The target is a bacterial polymerase nucleotidyl transferase domain-containing protein.

Target sequence: MTQAQLLQHIKNHAMDLYGDRFRGLVLYGSVARGEAGEDSDLDLLCLLEGPVDIIRETLRLTGDLYALQLQYLEMPISVKAVDVADYERGAYPLVIEARKEGVLV

Starting nanobody, numbered sequentially along the chain: QVQLQESGGGLVQPGGSLTLSCAASGYTPNILFSGWFRQAPGKENEGVAAIEIRAGDTTYADSVKGRFTISRDNAKDTVYLRMNSLKPEDTAIYYCASLIFNLEGRKVNIYWGQGTQVTVSS

Structure prediction before any mutation:
Amino acid sequence: MTQAQLLQHIKNHAMDLYGDRFRGLVLYGSVARGEAGEDSDLDLLCLLEGPVDIIRETLRLTGDLYALQLQYLEMPISVKAVDVADYERGAYPLVIEARKEGVLV
Amino acid sequence: QVQLQESGGGLVQPGGSLTLSCAASGYTPNILFSGWFRQAPGKENEGVAAIEIRAGDTTYADSVKGRFTISRDNAKDTVYLRMNSLKPEDTAIYYCASLIFNLEGRKVNIYWGQGTQVTVSS
Repeated sequence: MTQAQLLQHIKNHAMDLYGDRFRGLVLYGSVARGEAGEDSDLDLLCLLEGPVDIIRETLRLTGDLYALQLQYLEMPISVKAVDVADYERGAYPLVIEARKEGVLV
Repeated sequence: QVQLQESGGGLVQPGGSLTLSCAASGYTPNILFSGWFRQAPGKENEGVAAIEIRAGDTTYADSVKGRFTISRDNAKDTVYLRMNSLKPEDTAIYYCASLIFNLEGRKVNIYWGQGTQVTVSS
């Protein structure tokens, strides 16, 4: 499975899980910069229409995606849920970083 | 059989500190995430803090950022929540939860503790 195929599968899972609340999937970090090494994670933000309990939704996404992780052994999948309003306004360092370097999937 | 046991709750004055512990027992070969949730009287259950076990990444609810710290001791399969600068609005039952990959069924399950009461009152 290629990275592009994996990203599409992750996006499809998020769309299925959240329906109309799903607002996008953002790839960030070293993979988005083209600087990935052997210790790199596939870093993703799952943007959701608020209100969002980011702890609950991140745990849900992590569990739902673990089957894909088992099929893609090249790097760990790291997904975090984010309120899309917080993303758009750059509410904290993680989303500021992702807005600068991120690629919409 | 995985079981989670919380400890460290109690009564504390505003501005005080507590540390909660969540010990996992049983066979836990692949804990993916651990976290703390809370439920105050008349309110919905809400996430407080989570830690990704492999990478050590932490996530916090806005209401606790800067005051609470989640951490874990990999050797003891124990997750901690250090709570500083406690406020009356932090009064709740605190539950730990862990996502665990179960090899037998090749499935991820969430496990919950029984909860520990934290009361912040003068």

All structures and binding effects here come from computation rather than measurement.

## Round 1: V108P

V108, in the binder's CDR3, rests against G63 and Y66 on a target helix. In the V108P variant, predicted recognition of the target is better. Proline keeps the same partners, so the contacts alone do not explain the gain, though its ring may steady the loop. V108P joins the baseline, the best design so far.

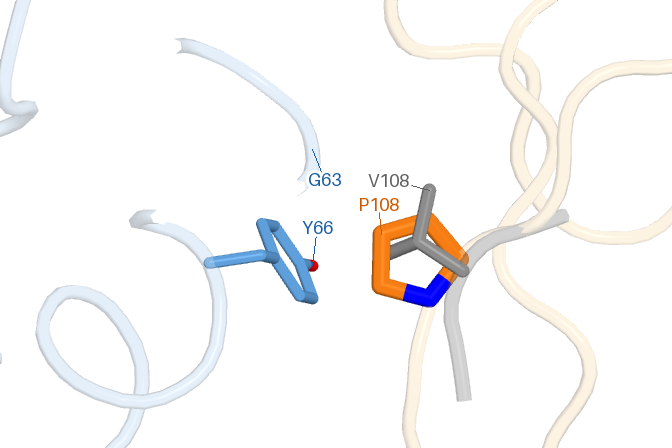
V108P beside target G63 and Y66, with the old side chain gray, the new one orange and target residues blue. In every panel, a dashed line is a polar contact in that particular model; only those that persist from model to model count as bonds in the text.

## Round 2: L99I

L99 in CDR3 lies against target L59, T62 and G63. The prediction is that L99I leaves the binder holding the target far less tightly. Isoleucine reaches the same residues, but binder R54 loses its salt bridge to target D41. Branching nearer the backbone may fit poorly and shift the binder. L99 stays.

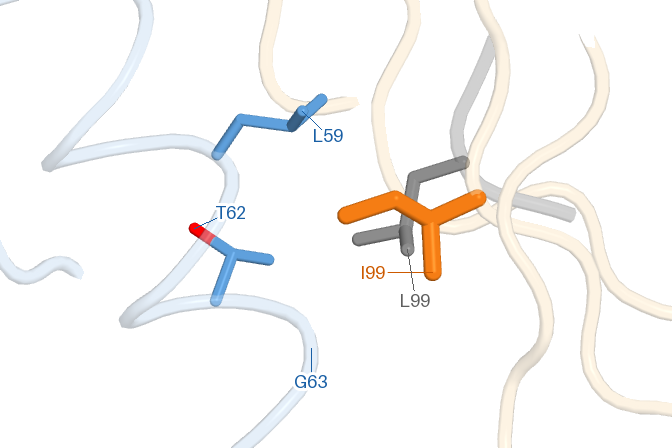
L99I with target L59, T62 and G63.

## Round 3: F33Y

F33 in CDR1 contacts target T58 and L59. F33Y seems to leave predicted affinity intact. Tyrosine meets the same pair, and its hydroxyl apparently adds nothing useful. The baseline keeps F33.

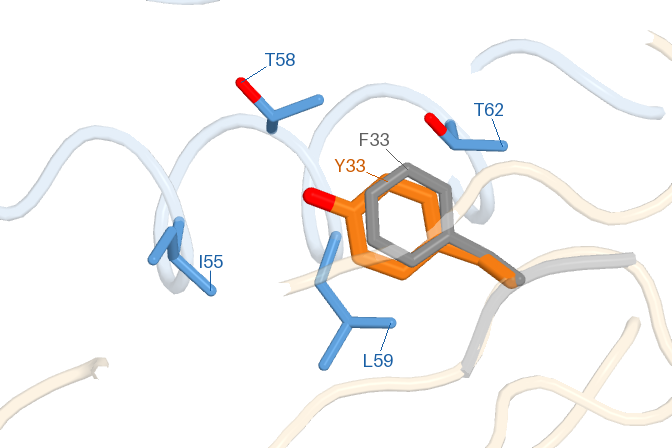
F33Y with target I55, T58, L59 and T62.

## Round 4: L32G

L32 in CDR1 leans on the ring of target Y66. In our computational screen, L32G is predicted to weaken binding sharply. Glycine makes no lasting contact, and two other pairings disappear: binder T59 with target I55, and binder F101 with target L70. Removing the side chain probably costs hydrophobic contact and loosens the wider fit. L32 is retained.

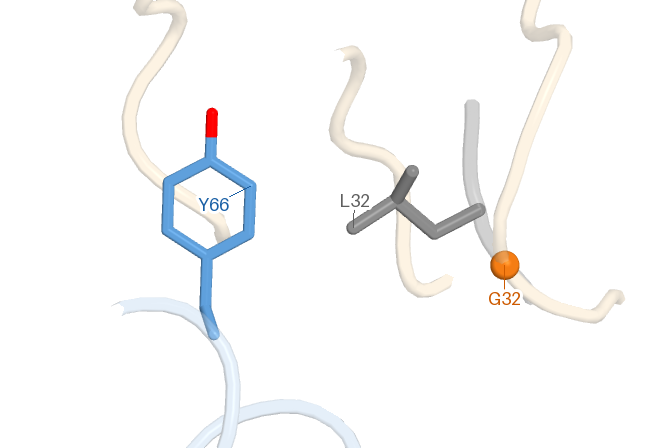
L32G with target Y66.

## Round 5: T59W

The binder's T59, in CDR2, sits against target I54 and I55. In the T59W variant, modelled recognition is much poorer. Tryptophan leaves both isoleucines and lies against target K80, suggesting that it is too bulky for the space threonine fills. The substitution is dropped.

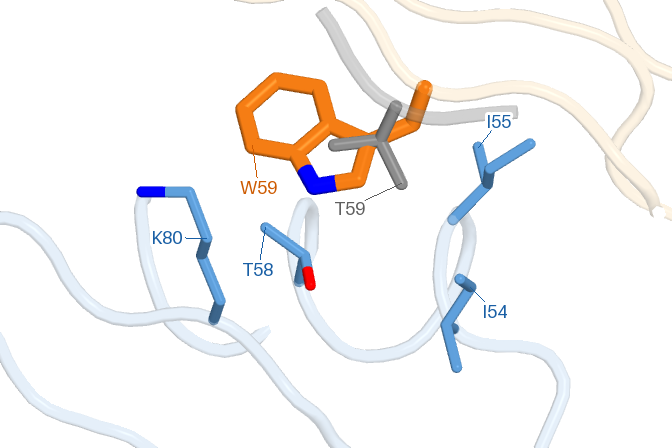
T59W with target I54, I55, T58 and K80.

## Round 6: A55R

A55 in CDR2 only grazes target D41. A55R is expected to leave the binder gripping the target more tightly. Arginine lies along D41 and forms salt bridges with target D41 and D43. Pairing with these acidic residues probably outweighs having the positive target K80 nearby. The baseline now carries V108P+A55R.

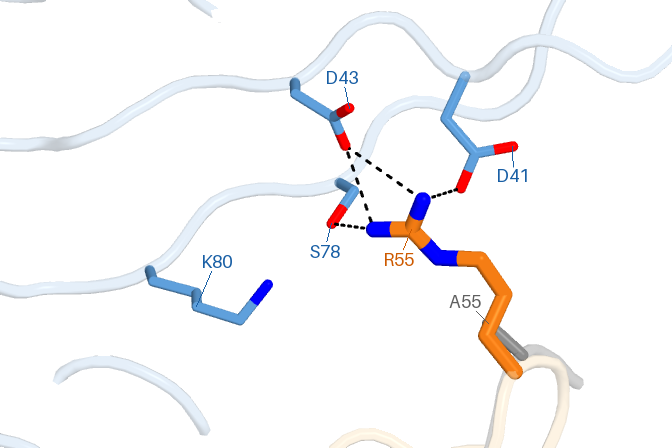
A55R with target D41, D43, S78 and K80.

## Round 7: L32I

Binder L32 is in contact with target Y66. L32I appears to preserve computed affinity. Isoleucine also covers the ring, so hydrophobic bulk seems to matter more here than the exact branching. With no gain, L32 stays.

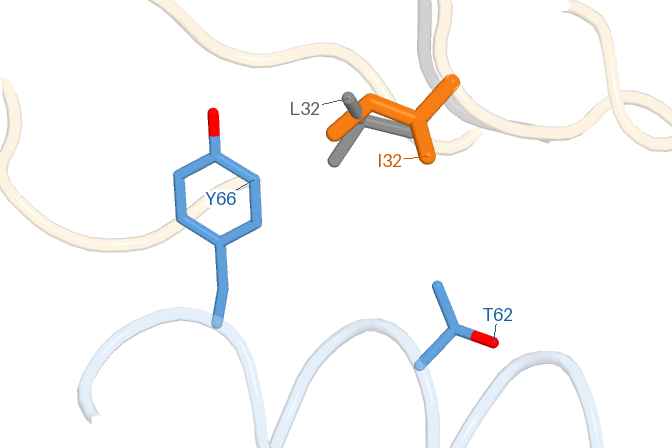
L32I with target T62 and Y66.

## Round 8: L99H+P108W

In CDR3, L99 touches target T62 and G63, while P108 touches G63 and Y66. Our screen predicts that L99H+P108W greatly weakens binding. The variant cannot be placed reliably on the target, so its contacts are unknown. Two aromatic rings may crowd the helix around G63, but this round cannot separate their effects. Neither is kept.

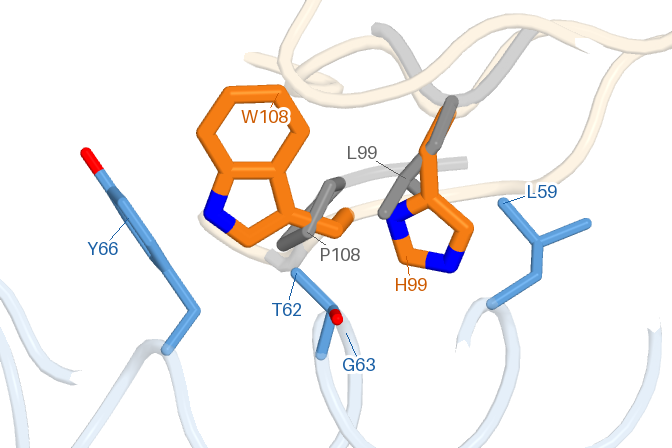
L99H+P108W with target L59, T62, G63 and Y66.

## Round 9: D57G

D57 in CDR2 forms a salt bridge with target K80. In the D57G variant, predicted recognition is poorer. Glycine has no stable contact with the target. The cost may come from losing a polar partner for K80, from a more flexible loop, or both. D57 remains.

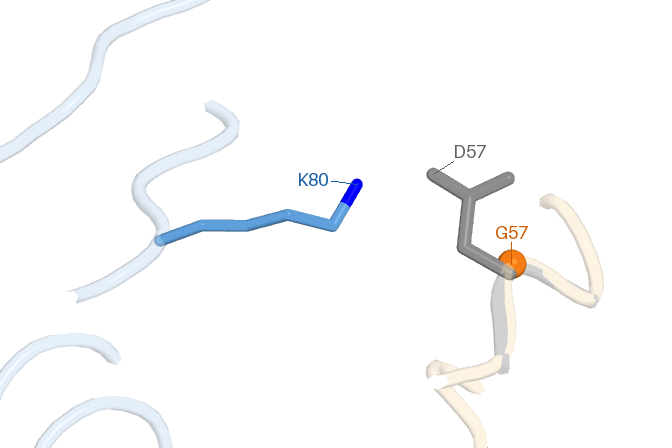
D57G with target K80.

## Round 10: R55K

Binder R55 pairs with target D41 and D43, close to K80. By prediction, R55K leaves the binder attached about as tightly. Lysine reproduces the salt bridges and has the same positive neighbor, suggesting that either long, basic side chain will serve. The baseline keeps R55.

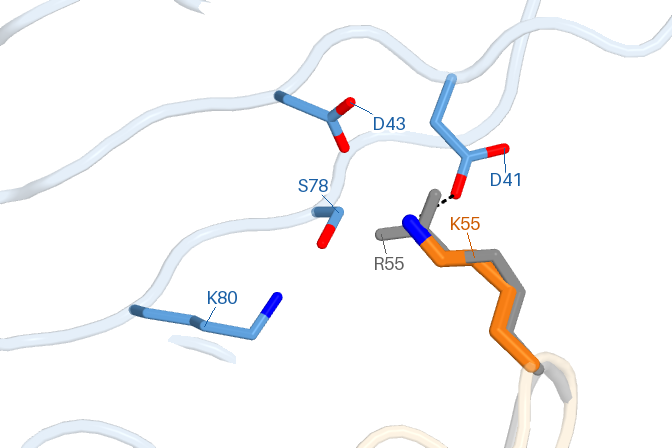
R55K with target D41, D43, S78 and K80.

## Round 11: L32E

Binder L32 covers part of target Y66. L32E seems to diminish predicted affinity. Glutamate gives up Y66 and merely brushes target T62. A charged group is probably a poor replacement for a hydrophobic one against this ring, consistent with the glycine and isoleucine results. L32E is set aside.

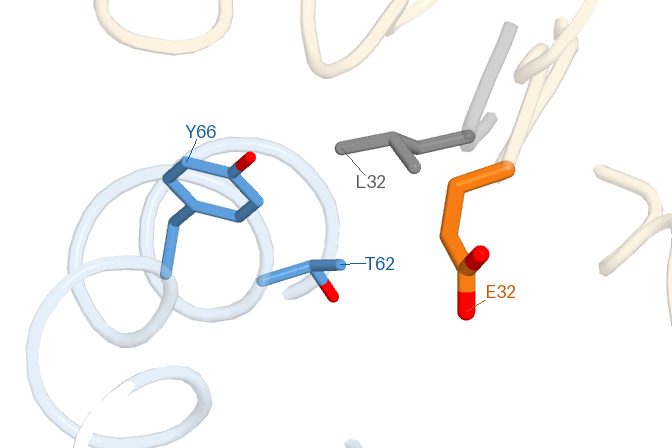
L32E with target T62 and Y66.

## Round 12: L99H

Binder L99 sits against target T62 and G63. In the screen, L99H alone is predicted to weaken binding severely. Histidine touches both, plus target L59, but its flat, polar ring presumably fits less well. As with isoleucine, reaching the same partners is not enough. L99H could account for the loss in round 8, leaving the effect of P108W unknown. L99 stays.

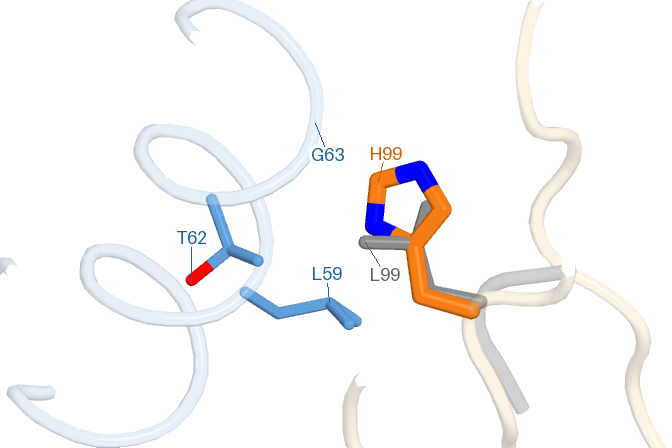
L99H with target L59, T62 and G63.

## Round 13: R54K

R54 in CDR2 forms a salt bridge with target D41 and rests on target P76. In the R54K variant, computed recognition is poorer. Lysine keeps P76 but loses the salt bridge. Unlike position 55, this site seems to need the reach or broad charged tip of arginine. R54 is retained.

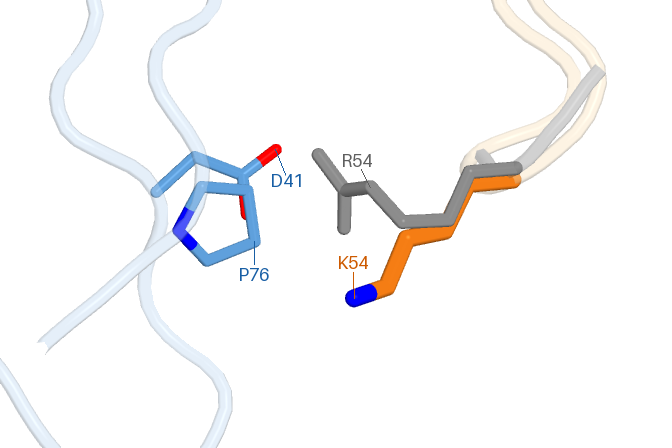
R54K with target D41 and P76.

## Round 14: N30K+F33M

In CDR1, N30 has no persistent target contact, and F33 lies against target T58 and L59. N30K+F33M is predicted to leave the binder holding on more tightly. K30 hydrogen-bonds to target Y66, and M33 adds target T62 to its existing partners, although binder D57 loses its salt bridge to K80. The new hydrogen bond, the flexible methionine settling along the helix, or both may be responsible. Both substitutions join the baseline.

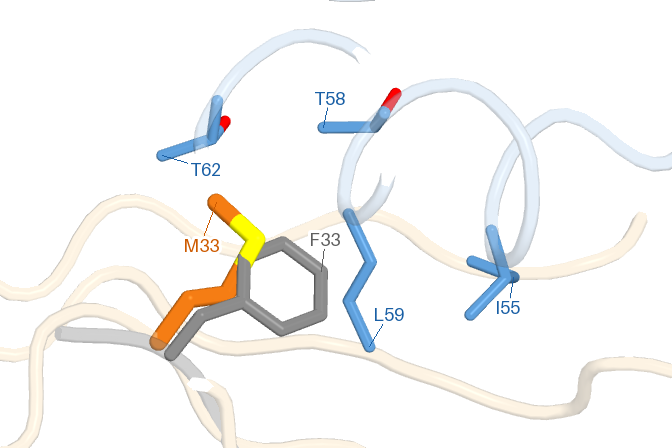
F33M with target I55, T58, L59 and T62.

## Round 15: F101V

F101 in CDR3 contacts target Y66. F101V seems to leave modelled affinity about where it was. The smaller valine still reaches Y66, so an aromatic ring appears unnecessary here. The baseline keeps F101.

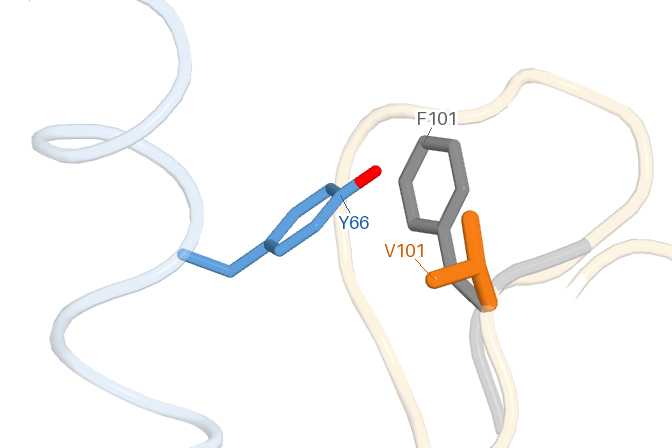
F101V with target Y66.

## Round 16: I31P+R55K

I31 in CDR1 makes no regular target contact, while binder R55 pairs with target D41 and D43 and now also hydrogen-bonds to target S78. In our screen, I31P+R55K is predicted to leave binding essentially unchanged. P31 also stays clear of the target, and K55 keeps the salt bridges without the S78 bond. Elsewhere in the binder, D57 regains its bridge to K80 and M33 loses T62. These shifts may be minor or may cancel. Neither substitution is carried forward.

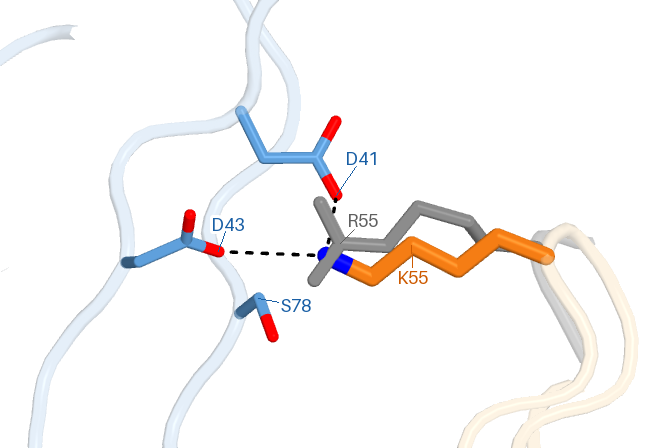
R55K with target D41, D43 and S78.

## Round 17: M33N+R54V

Binder M33 spans target T58, L59 and T62, and binder R54 engages target D41 and P76. In the M33N+R54V variant, predicted recognition is far poorer. N33 touches only L59, and V54 loses both partners. Binder D57 regains K80 and L99 picks up target L59, evidently without compensating. Lost hydrophobic contact and the lost salt bridge could each contribute. The baseline stands.

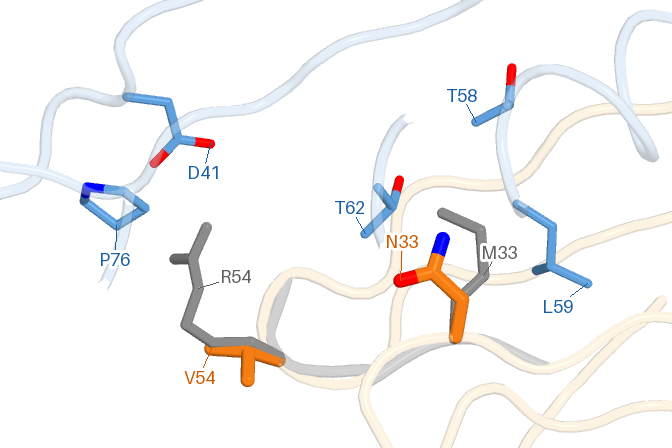
M33N+R54V with target D41, T58, L59, T62 and P76.

## Round 18: F101Y

Binder F101 rests on target Y66. F101Y is expected to leave the binder holding the target about as tightly. Tyrosine maintains that contact, and the salt bridge from binder D57 to target K80 returns without evident benefit. As valine suggested, position 101 seems tolerant. F101 stays.

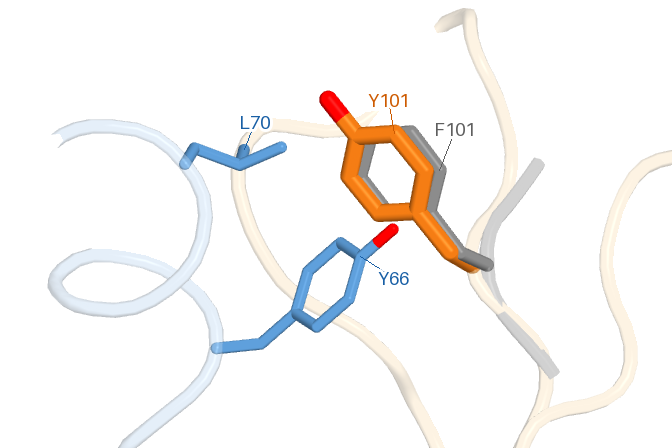
F101Y with target Y66 and L70.

## Round 19: D57S

In the current baseline, binder D57 only skims target S78 and K80. D57S seems to leave predicted affinity intact. Serine hydrogen-bonds to K80, so a small polar residue may be enough, although the less favorable glycine was tried on an earlier baseline. D57 is kept.

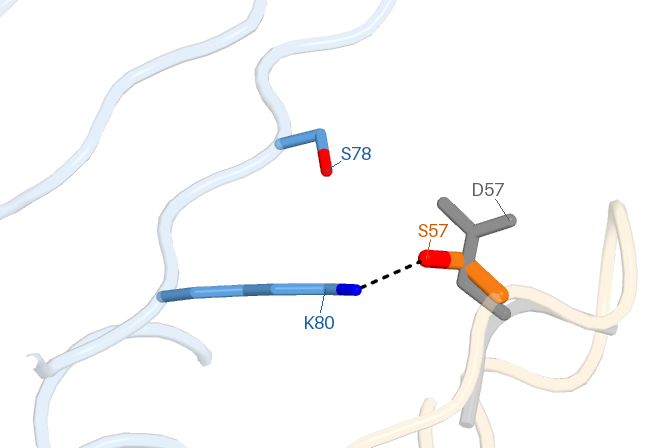
D57S with target S78 and K80.

## Final design

The best design is the baseline from round 14, N30K+F33M+A55R+V108P. It is predicted to bind far better than the starting nanobody, and its interface is modelled with confidence.

Final sequence: QVQLQESGGGLVQPGGSLTLSCAASGYTPKILMSGWFRQAPGKENEGVAAIEIRRGDTTYADSVKGRFTISRDNAKDTVYLRMNSLKPEDTAIYYCASLIFNLEGRKPNIYWGQGTQVTVSS

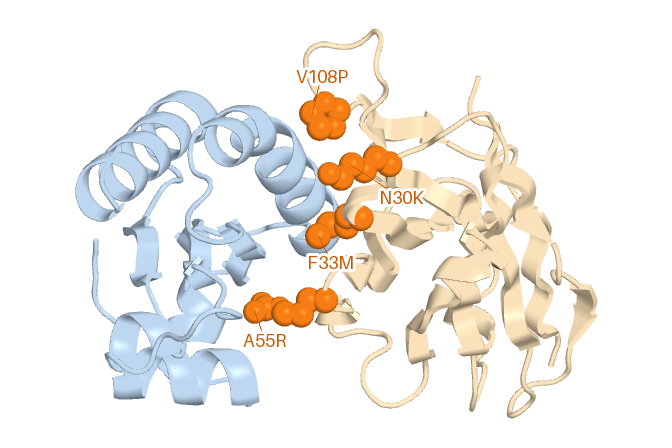
The final complex, with the target pale blue, the binder pale orange and the side chains that differ from the start shown as orange spheres.

## What the target wants

The predictions favor closely fitted, mostly hydrophobic side chains along the target's helical surface from I54 to Y66. Binder position 99 prefers leucine against T62 and G63, and position 32 takes leucine or isoleucine against Y66. Position 59 suits the compact threonine beside I54 and I55, and proline is favored over valine at 108. Position 33 accepts phenylalanine or tyrosine over T58 and L59, while methionine there improves predicted binding in combination with K30, without either being tested alone. Position 101 is permissive, accepting phenylalanine, tyrosine or valine.

At the target's acidic D41 and D43, the predictions favor positive charge: arginine specifically at binder position 54, and arginine or lysine at 55. Aspartate or serine serves at 57, where a salt bridge to target K80 appears dispensable.

Other binder contacts were never varied, so their importance is untested. F37, A50 and I110 lie against the target's I55 to L59 stretch, N45 hydrogen-bonds to target R56, and the G47 backbone bonds to target D53. Binder D62 remains near the like-charged target D86.

The predictions argue against glycine or glutamate at binder position 32, lysine at 54, glycine at 57, tryptophan at 59, and isoleucine or histidine at 99, as well as the M33N+R54V pair. Even conservative substitutions can be costly here, as L99I and R54K suggest.